Engineer: The target is the Transcription regulator TrmB N-terminal domain-containing protein from Candidatus Lokiarchaeota archaeon.

Target sequence: MQQDLRSFSYKGRGSFEPNVDIKEFLFQIIEKSGPITRGEIKELTNIPRTTIYDTIVKLILMKKIKKFTVSNKKRGRPKVYYKIIK

Starting minibinder: MDEDFVNFILSLPIEILYEAALIAFELFEDDPEAYRFYHELLKKAKGNKEKEKIIREAFEEWLKEWKSQ

Structure prediction before any mutation:
């Protein structure tokens, strides 16, 4: 029995590599594992950084996911998390 | 890497460029990387005053949000 999970590993760049729409794939990752950070997405998928960036921008602009930050007292950038919009 | 992402952001319709640039600035892990991305956007947008203005405004809004935290 073949399942949808076999395409988890992404090896290339651009639209000519996997049979699965990269936007749909990352949306499902965020849906199942969100709230999730950009770094965690990289760890789970090993998709190239630029491809993750392109896709997050597209998903936010399509109003499918949104970002939020976790306020803390530490110096430096707050962590940015992504989750789906219901 | 930066060049591909810069080209992607600049290829977007001008109506969404502001929001897209803001989102992009937040994706970088450190300030020097975000500053370099900003300067590359301006360099590639040179000659397009509308895009330059939008990119500058988005960067200033990003700085304001970041510095106020």
């Amino acid at each position: 029995m073949q399942q949808d999970l076999r395409s988890f590993s992404y090896k290339g760049r651009g639209s000519f590599e996997p049979n699965v729409d990269i936007k749909e794939f990352l949306f499902q990752i965020i849906e199942k594992s969100g709230p999730i950070t950009r770094g965690e997405i990289k760890e789970l998928t090993n998709i190239p950084r630029t491809t993750i960036y392109d896709t997050i921008v597209k998903l936010i602009l399509m109003k499918k996911i949104k970002k939020f930050t976790v306020s803390n007292k530490k110096r430096g950038r707050p962590k940015v998390y992504y989750k789906i919009i219901k | 890497m930066d060049e591909d992402f810069v080209n992607f952001i600049l290829s977007l319709p001008i109506e969404i460029l502001y929001e897209a640039a803001l989102i992009a600035f937040e994706l970088f892990e450190d300030d020097p990387e975000a500053y370099r991305f900003y300067h590359e956007l301006l360099k590639k947008a040179k000659g397009n005053k509308e895009k330059e203005k939008i990119i500058r405004e988005a960067f200033e809004e990003w700085l304001k949000e970041w510095k106020s935290q």

Analyst: All structures and binding outcomes here are computed predictions, not measurements.

Engineer: The first step mutates the binder with F8Y, E26M and F28M. How does it fare?

Analyst: It scores far below the start, with no reliable binding pose. Originally, F8 rests against the target's D54, V57 and K58, E26 forms a salt bridge with its K67, and F28 lies against its Y53. Methionine cannot keep that salt bridge, and tyrosine adds a hydroxyl that may fit poorly, but the effects cannot be separated.

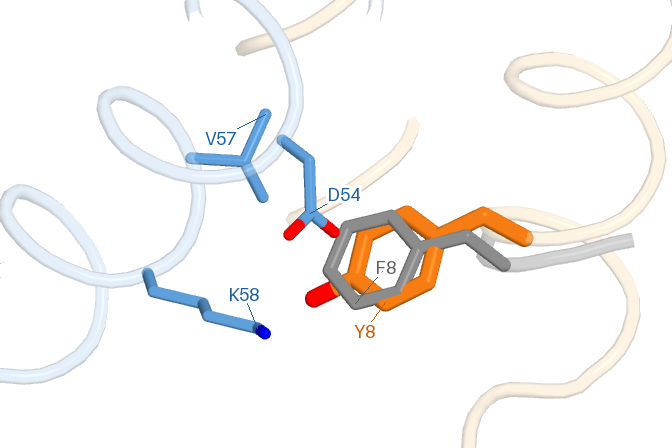
F8Y beside the target's D54, V57 and K58, with the old side chain gray, the new one orange and target residues blue. Throughout, dashed lines are the polar contacts of just the one model drawn; some don't hold up in repeat predictions, and the text doesn't count them.

Engineer: What about F5A alone?

Analyst: That scores far below the starting design. F5, in the binder's first helix, covers the target's Y53, D54 and V57. With only a methyl group there, the model cannot place the binder confidently, which suggests this patch needs a large nonpolar side chain.

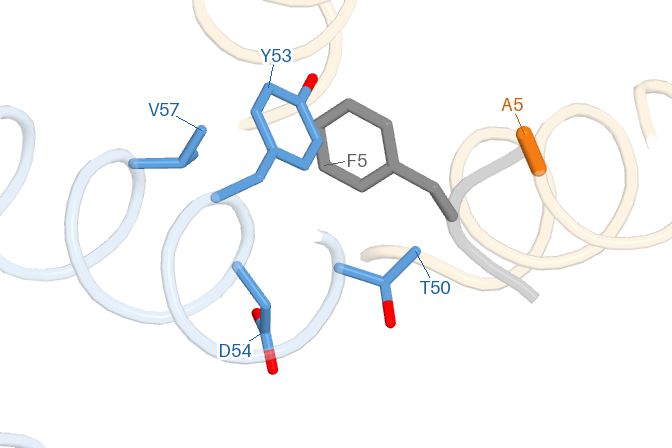
F5A with the target's T50, Y53, D54 and V57.

Engineer: And E19L with E65L?

Analyst: The pair falls far below the start. E19, in the second helix, touches the target's L61 and pairs with its positively charged K63, while E65 has no lasting contact. Leucine gives up that charge pairing, a plausible reason why no dependable pose emerges.

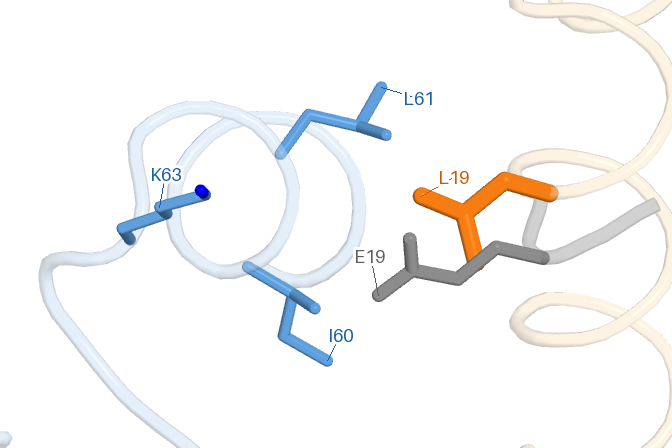
E19L near the target's I60, L61 and K63.

Engineer: How do D30S and W66F do together?

Analyst: They score below the start. D30, in a loop, only grazes the target's R77, while W66, in the fourth helix, lies against R77 and P78. A smaller ring offers less surface, but the variant's placement is too uncertain to show whether that matters.

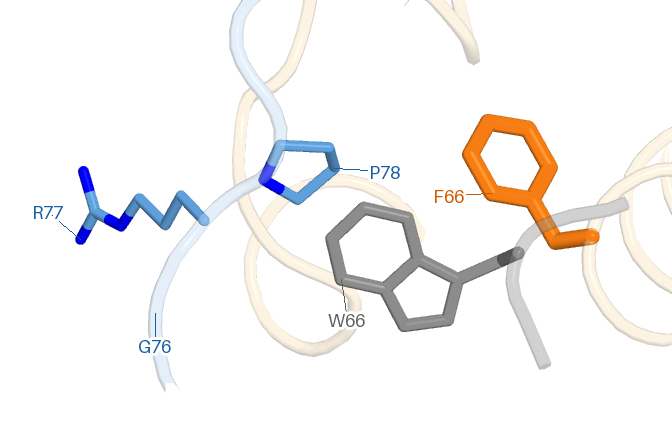
W66F beside the target's G76, R77 and P78.

Engineer: Next come M1W, E19F and D31E.

Analyst: This variant lands far below the start and has no settled pose. The binder's M1 hardly reaches the target's T50, and its D31 forms a salt bridge with R77. Glutamate keeps that charge on a longer arm, whereas phenylalanine at 19 removes the partner for the target's K63. Either could contribute, as could the bulky tryptophan.

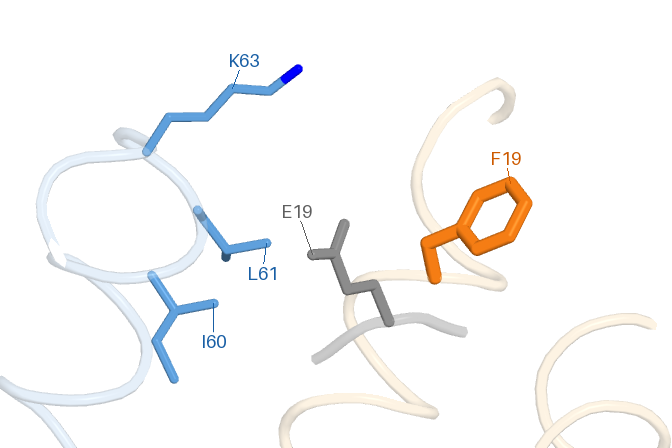
E19F with the target's I60, L61 and K63.

Engineer: What happens with L27Y and Q69F?

Analyst: The score is far below the start's. L27, at the end of the second helix, nestles against the target's Y53 and I56, and its backbone hydrogen-bonds to R38 and Y53. Tyrosine may be too large there, though no convincing pose is available to check. The terminal Q69, which touches the target's P78, also changes.

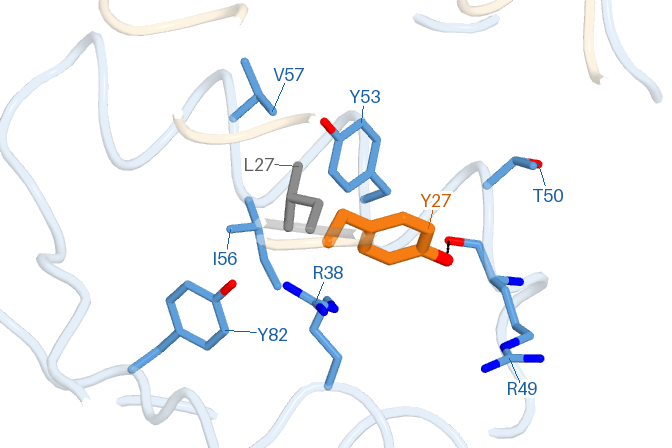
L27Y among the target's R38, R49, T50, Y53, I56, V57 and Y82.

Engineer: Suppose F8Y is paired with L12A.

Analyst: That also scores far below the start, without a trustworthy pose. L12 only brushes the target's L61, while F8 sits on D54, V57 and K58. Both variants containing Y8 fare badly, hinting that the hydroxyl is unwelcome, although shortening L12 could also loosen the binder's fold.

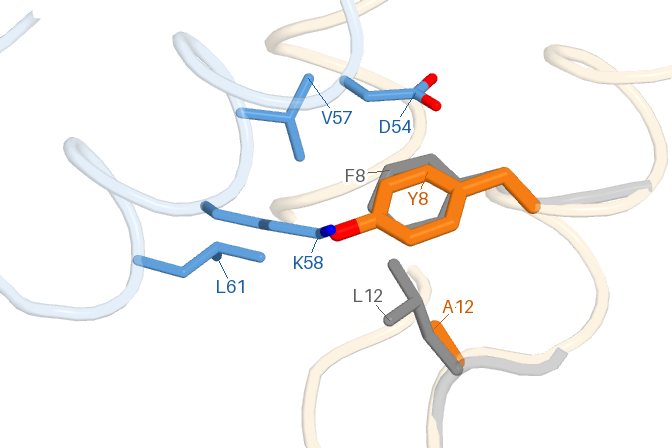
F8Y and L12A, laid onto the earlier design's pose, with the target's D54, V57, K58 and L61.

Engineer: How about F5M, E33Y and Q69W?

Analyst: Together they come out far below the start. Methionine replaces the flat ring covering the target's Y53, D54 and V57, tyrosine removes E33's salt bridge to its R49, and tryptophan adds bulk by its P78. The pose becomes uncertain. This fits a preference for phenylalanine at 5 without isolating it.

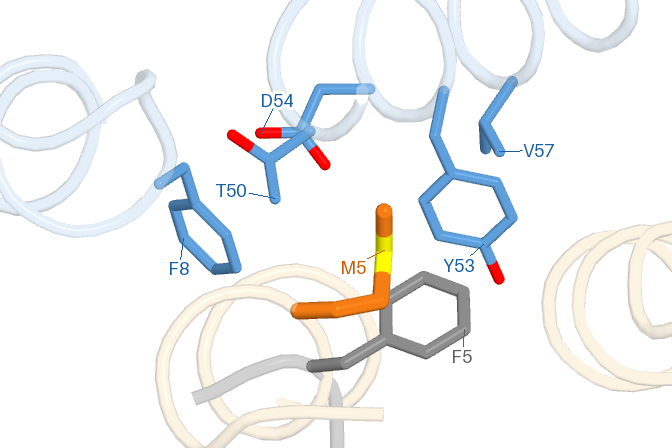
F5M with the target's F8, T50, Y53, D54 and V57.

Engineer: What do D4L and D31V give?

Analyst: A score far below the start. The binder's D4 and D31 form salt bridges with the target's R13 and R77, respectively. Nonpolar replacements offer those arginines neither charge nor side-chain hydrogen bonds, which may be why no clear pose is found.

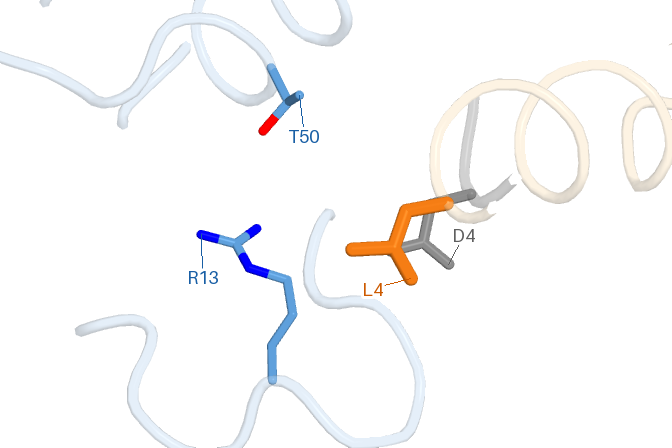
D4L near the target's R13 and T50.

Engineer: And W66R with S68A?

Analyst: This step scores far below the start, which remains the best design so far. S68 has no regular contact, but W66 lies on the target's R77 and P78. Arginine would bring one positive charge up to another, so repulsion may explain the lack of a firm pose.

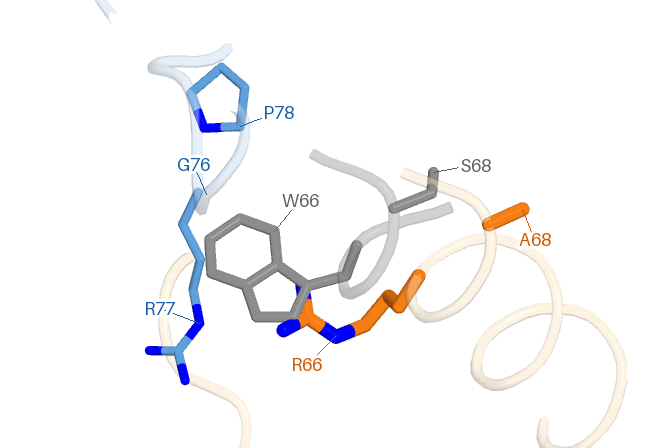
W66R and S68A with the target's G76, R77 and P78.

Engineer: Where does F28M with K67I land?

Analyst: It scores above the start and becomes the best design so far. Like phenylalanine, M28 touches the target's Y53 and hydrogen-bonds to R77 through its backbone. Binder position 67 has no lasting contact before or after. Nearby, L27 gains contact with the target's Y82, and E29 gains a salt bridge with R49. Flexible methionine may let the loop settle more closely, though I67 could contribute indirectly.

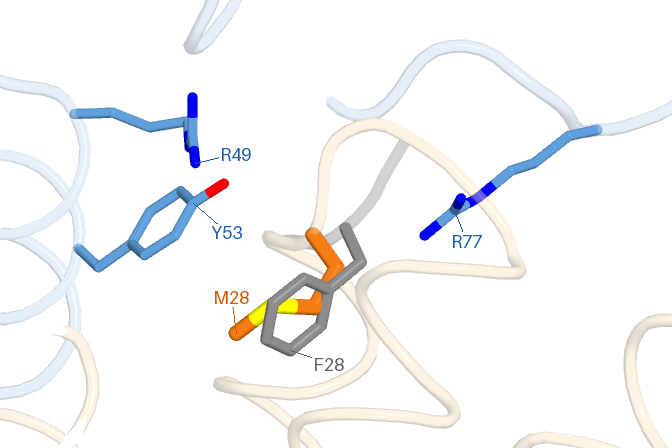
F28M beside the target's R49, Y53 and R77.

Engineer: On that design, what do E19K and W66R do?

Analyst: They score far below it. K19 still touches the target's L61 but loses the salt bridge to K63. R66 barely reaches G76, whereas tryptophan covers G76, R77 and P78. The binder's E29 also stops packing against R49, and its E33 loses Y53. Both mutations put positive charge near positive target residues, a likely mismatch.

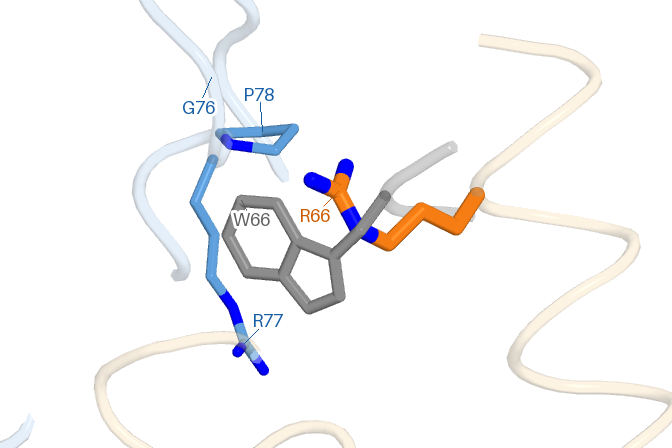
W66R with the target's G76, R77 and P78.

Engineer: What about A20V, F25L and L27T?

Analyst: The trio scores far below the best design so far, with no credible pose. A20 just skims the target's V57 and L61, and F25 has no persistent contact. L27, however, fits against Y53, I56 and Y82, and small, polar threonine probably fills that space poorly. The other mutations might also disturb the binder's helix packing.

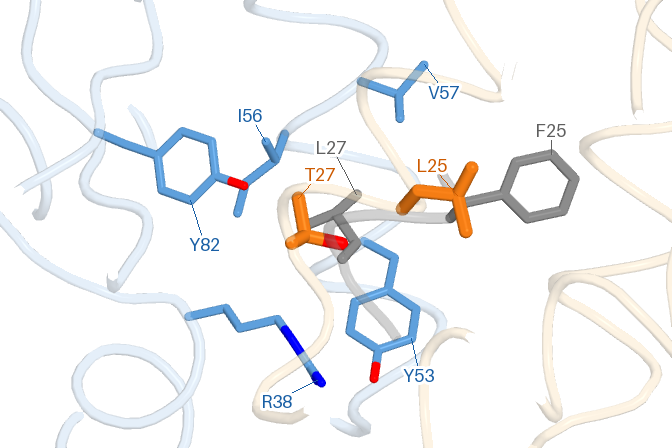
L27T and F25L with the target's R38, Y53, I56, V57 and Y82.

Engineer: How does W66F do by itself?

Analyst: It scores above the best design so far and is carried forward. Tryptophan touches the target's G76, R77 and P78, while phenylalanine keeps only R77, so the contacts do not explain the gain. The same mutation scores below the start when paired with D30S, so its surroundings appear to matter.

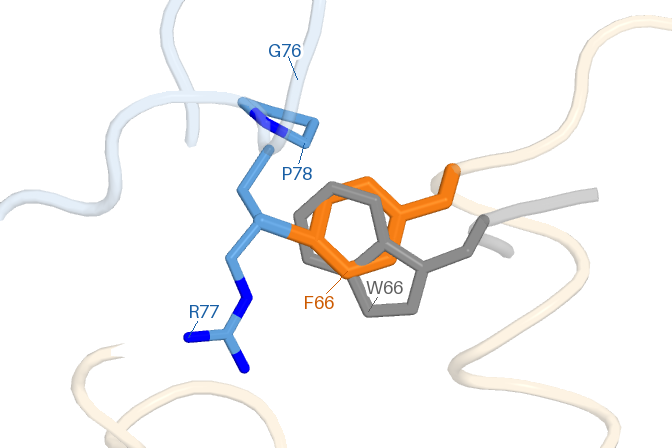
W66F alongside the target's G76, R77 and P78.

Engineer: Then I16E, K43R and W62Y?

Analyst: These score above the F66 design, and all are kept. Y62, in the fourth helix, retains tryptophan's packing on the target's R77 and adds a hydrogen bond. E16 rests on the target's L61, which isoleucine barely reaches, and position 43 stays without steady contact. F66 gains the target's T69 and V80. L27 gains a backbone hydrogen bond to the target's Y53, while E29 and E33 lose their links to it. Tyrosine's ring and hydroxyl suit arginine, but no single mutation can take the credit.

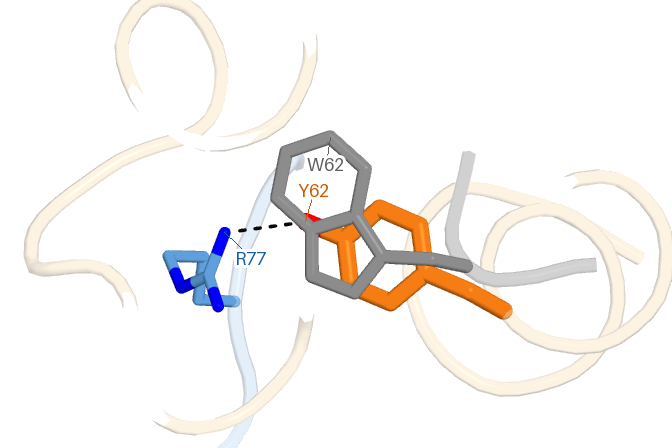
W62Y beside the target's R77.

Engineer: What comes of D30S with D31N?

Analyst: The pair scores above the best design so far and replaces it. S30, like aspartate, only grazes the target's R77. N31, in the third helix, exchanges a salt bridge with R77 for a hydrogen bond. A neutral polar partner therefore seems sufficient here. Removing neighbouring negative charges might ease repulsion within the binder, though the contacts alone do not account for the improvement.

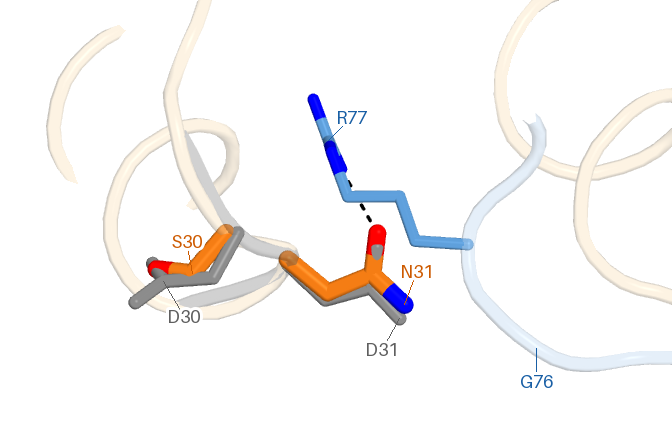
D31N and D30S with the target's G76 and R77.

Engineer: And E26K, E29L and F66M?

Analyst: They score far below the best design so far and are dropped. E26 pairs with the target's K67, E29 with its R38 and R49, and F66 lies on its R77 and P78. The mutations reverse one charge, erase another and remove an aromatic ring. No reliable pose remains, plausibly because those salt bridges are gone.

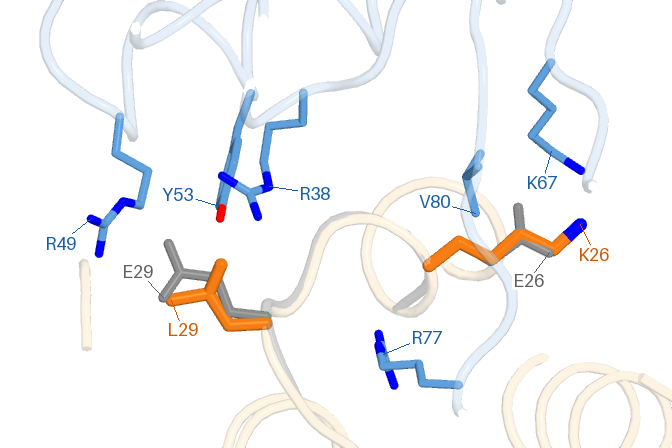
E29L and E26K, laid onto the earlier design's pose, with the target's R38, R49, Y53, K67, R77 and V80.

Engineer: Which design is best overall?

Analyst: The one carrying I16E, F28M, D30S, D31N, K43R, W62Y, W66F and K67I. It scores far above the start, and its predicted interface is confident.

Final sequence: MDEDFVNFILSLPIEELYEAALIAFELMESNPEAYRFYHELLRKAKGNKEKEKIIREAFEEYLKEFISQ

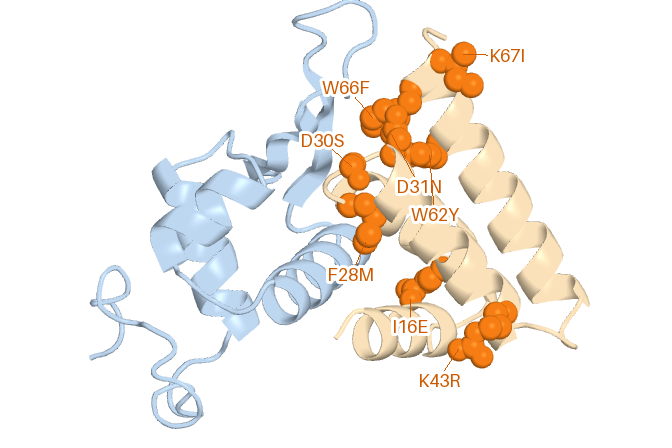
The final complex, with the target pale blue, the binder pale orange and side chains that differ from the start as orange spheres.

Engineer: So what does this target want from a binder?

Analyst: The predictions favor nonpolar cover for the target's helix from Y53 to L61, supplied by the binder's F5, F8, I9, I23, L27 and M28. F5 has the most direct support, since it is mutated alone. Leucine appears well sized at 27, where the backbone also hydrogen-bonds to the target's R38 and Y53.

Around that patch, the predictions favor acidic partners for the target's positive residues: E19 for K63, E26 for K67, and E29 for R38 and R49. The target's R77 is well served by the binder's aromatic Y62 and F66, polar N31, and backbone hydrogen bonds from positions 25 and 28.

They disfavor shrinking F5 and, less certainly because those mutations come in groups, tyrosine at 8, tyrosine or threonine at 27, nonpolar replacements for the binder's salt-bridging residues, and positive charge at binder positions 19, 26 or 66.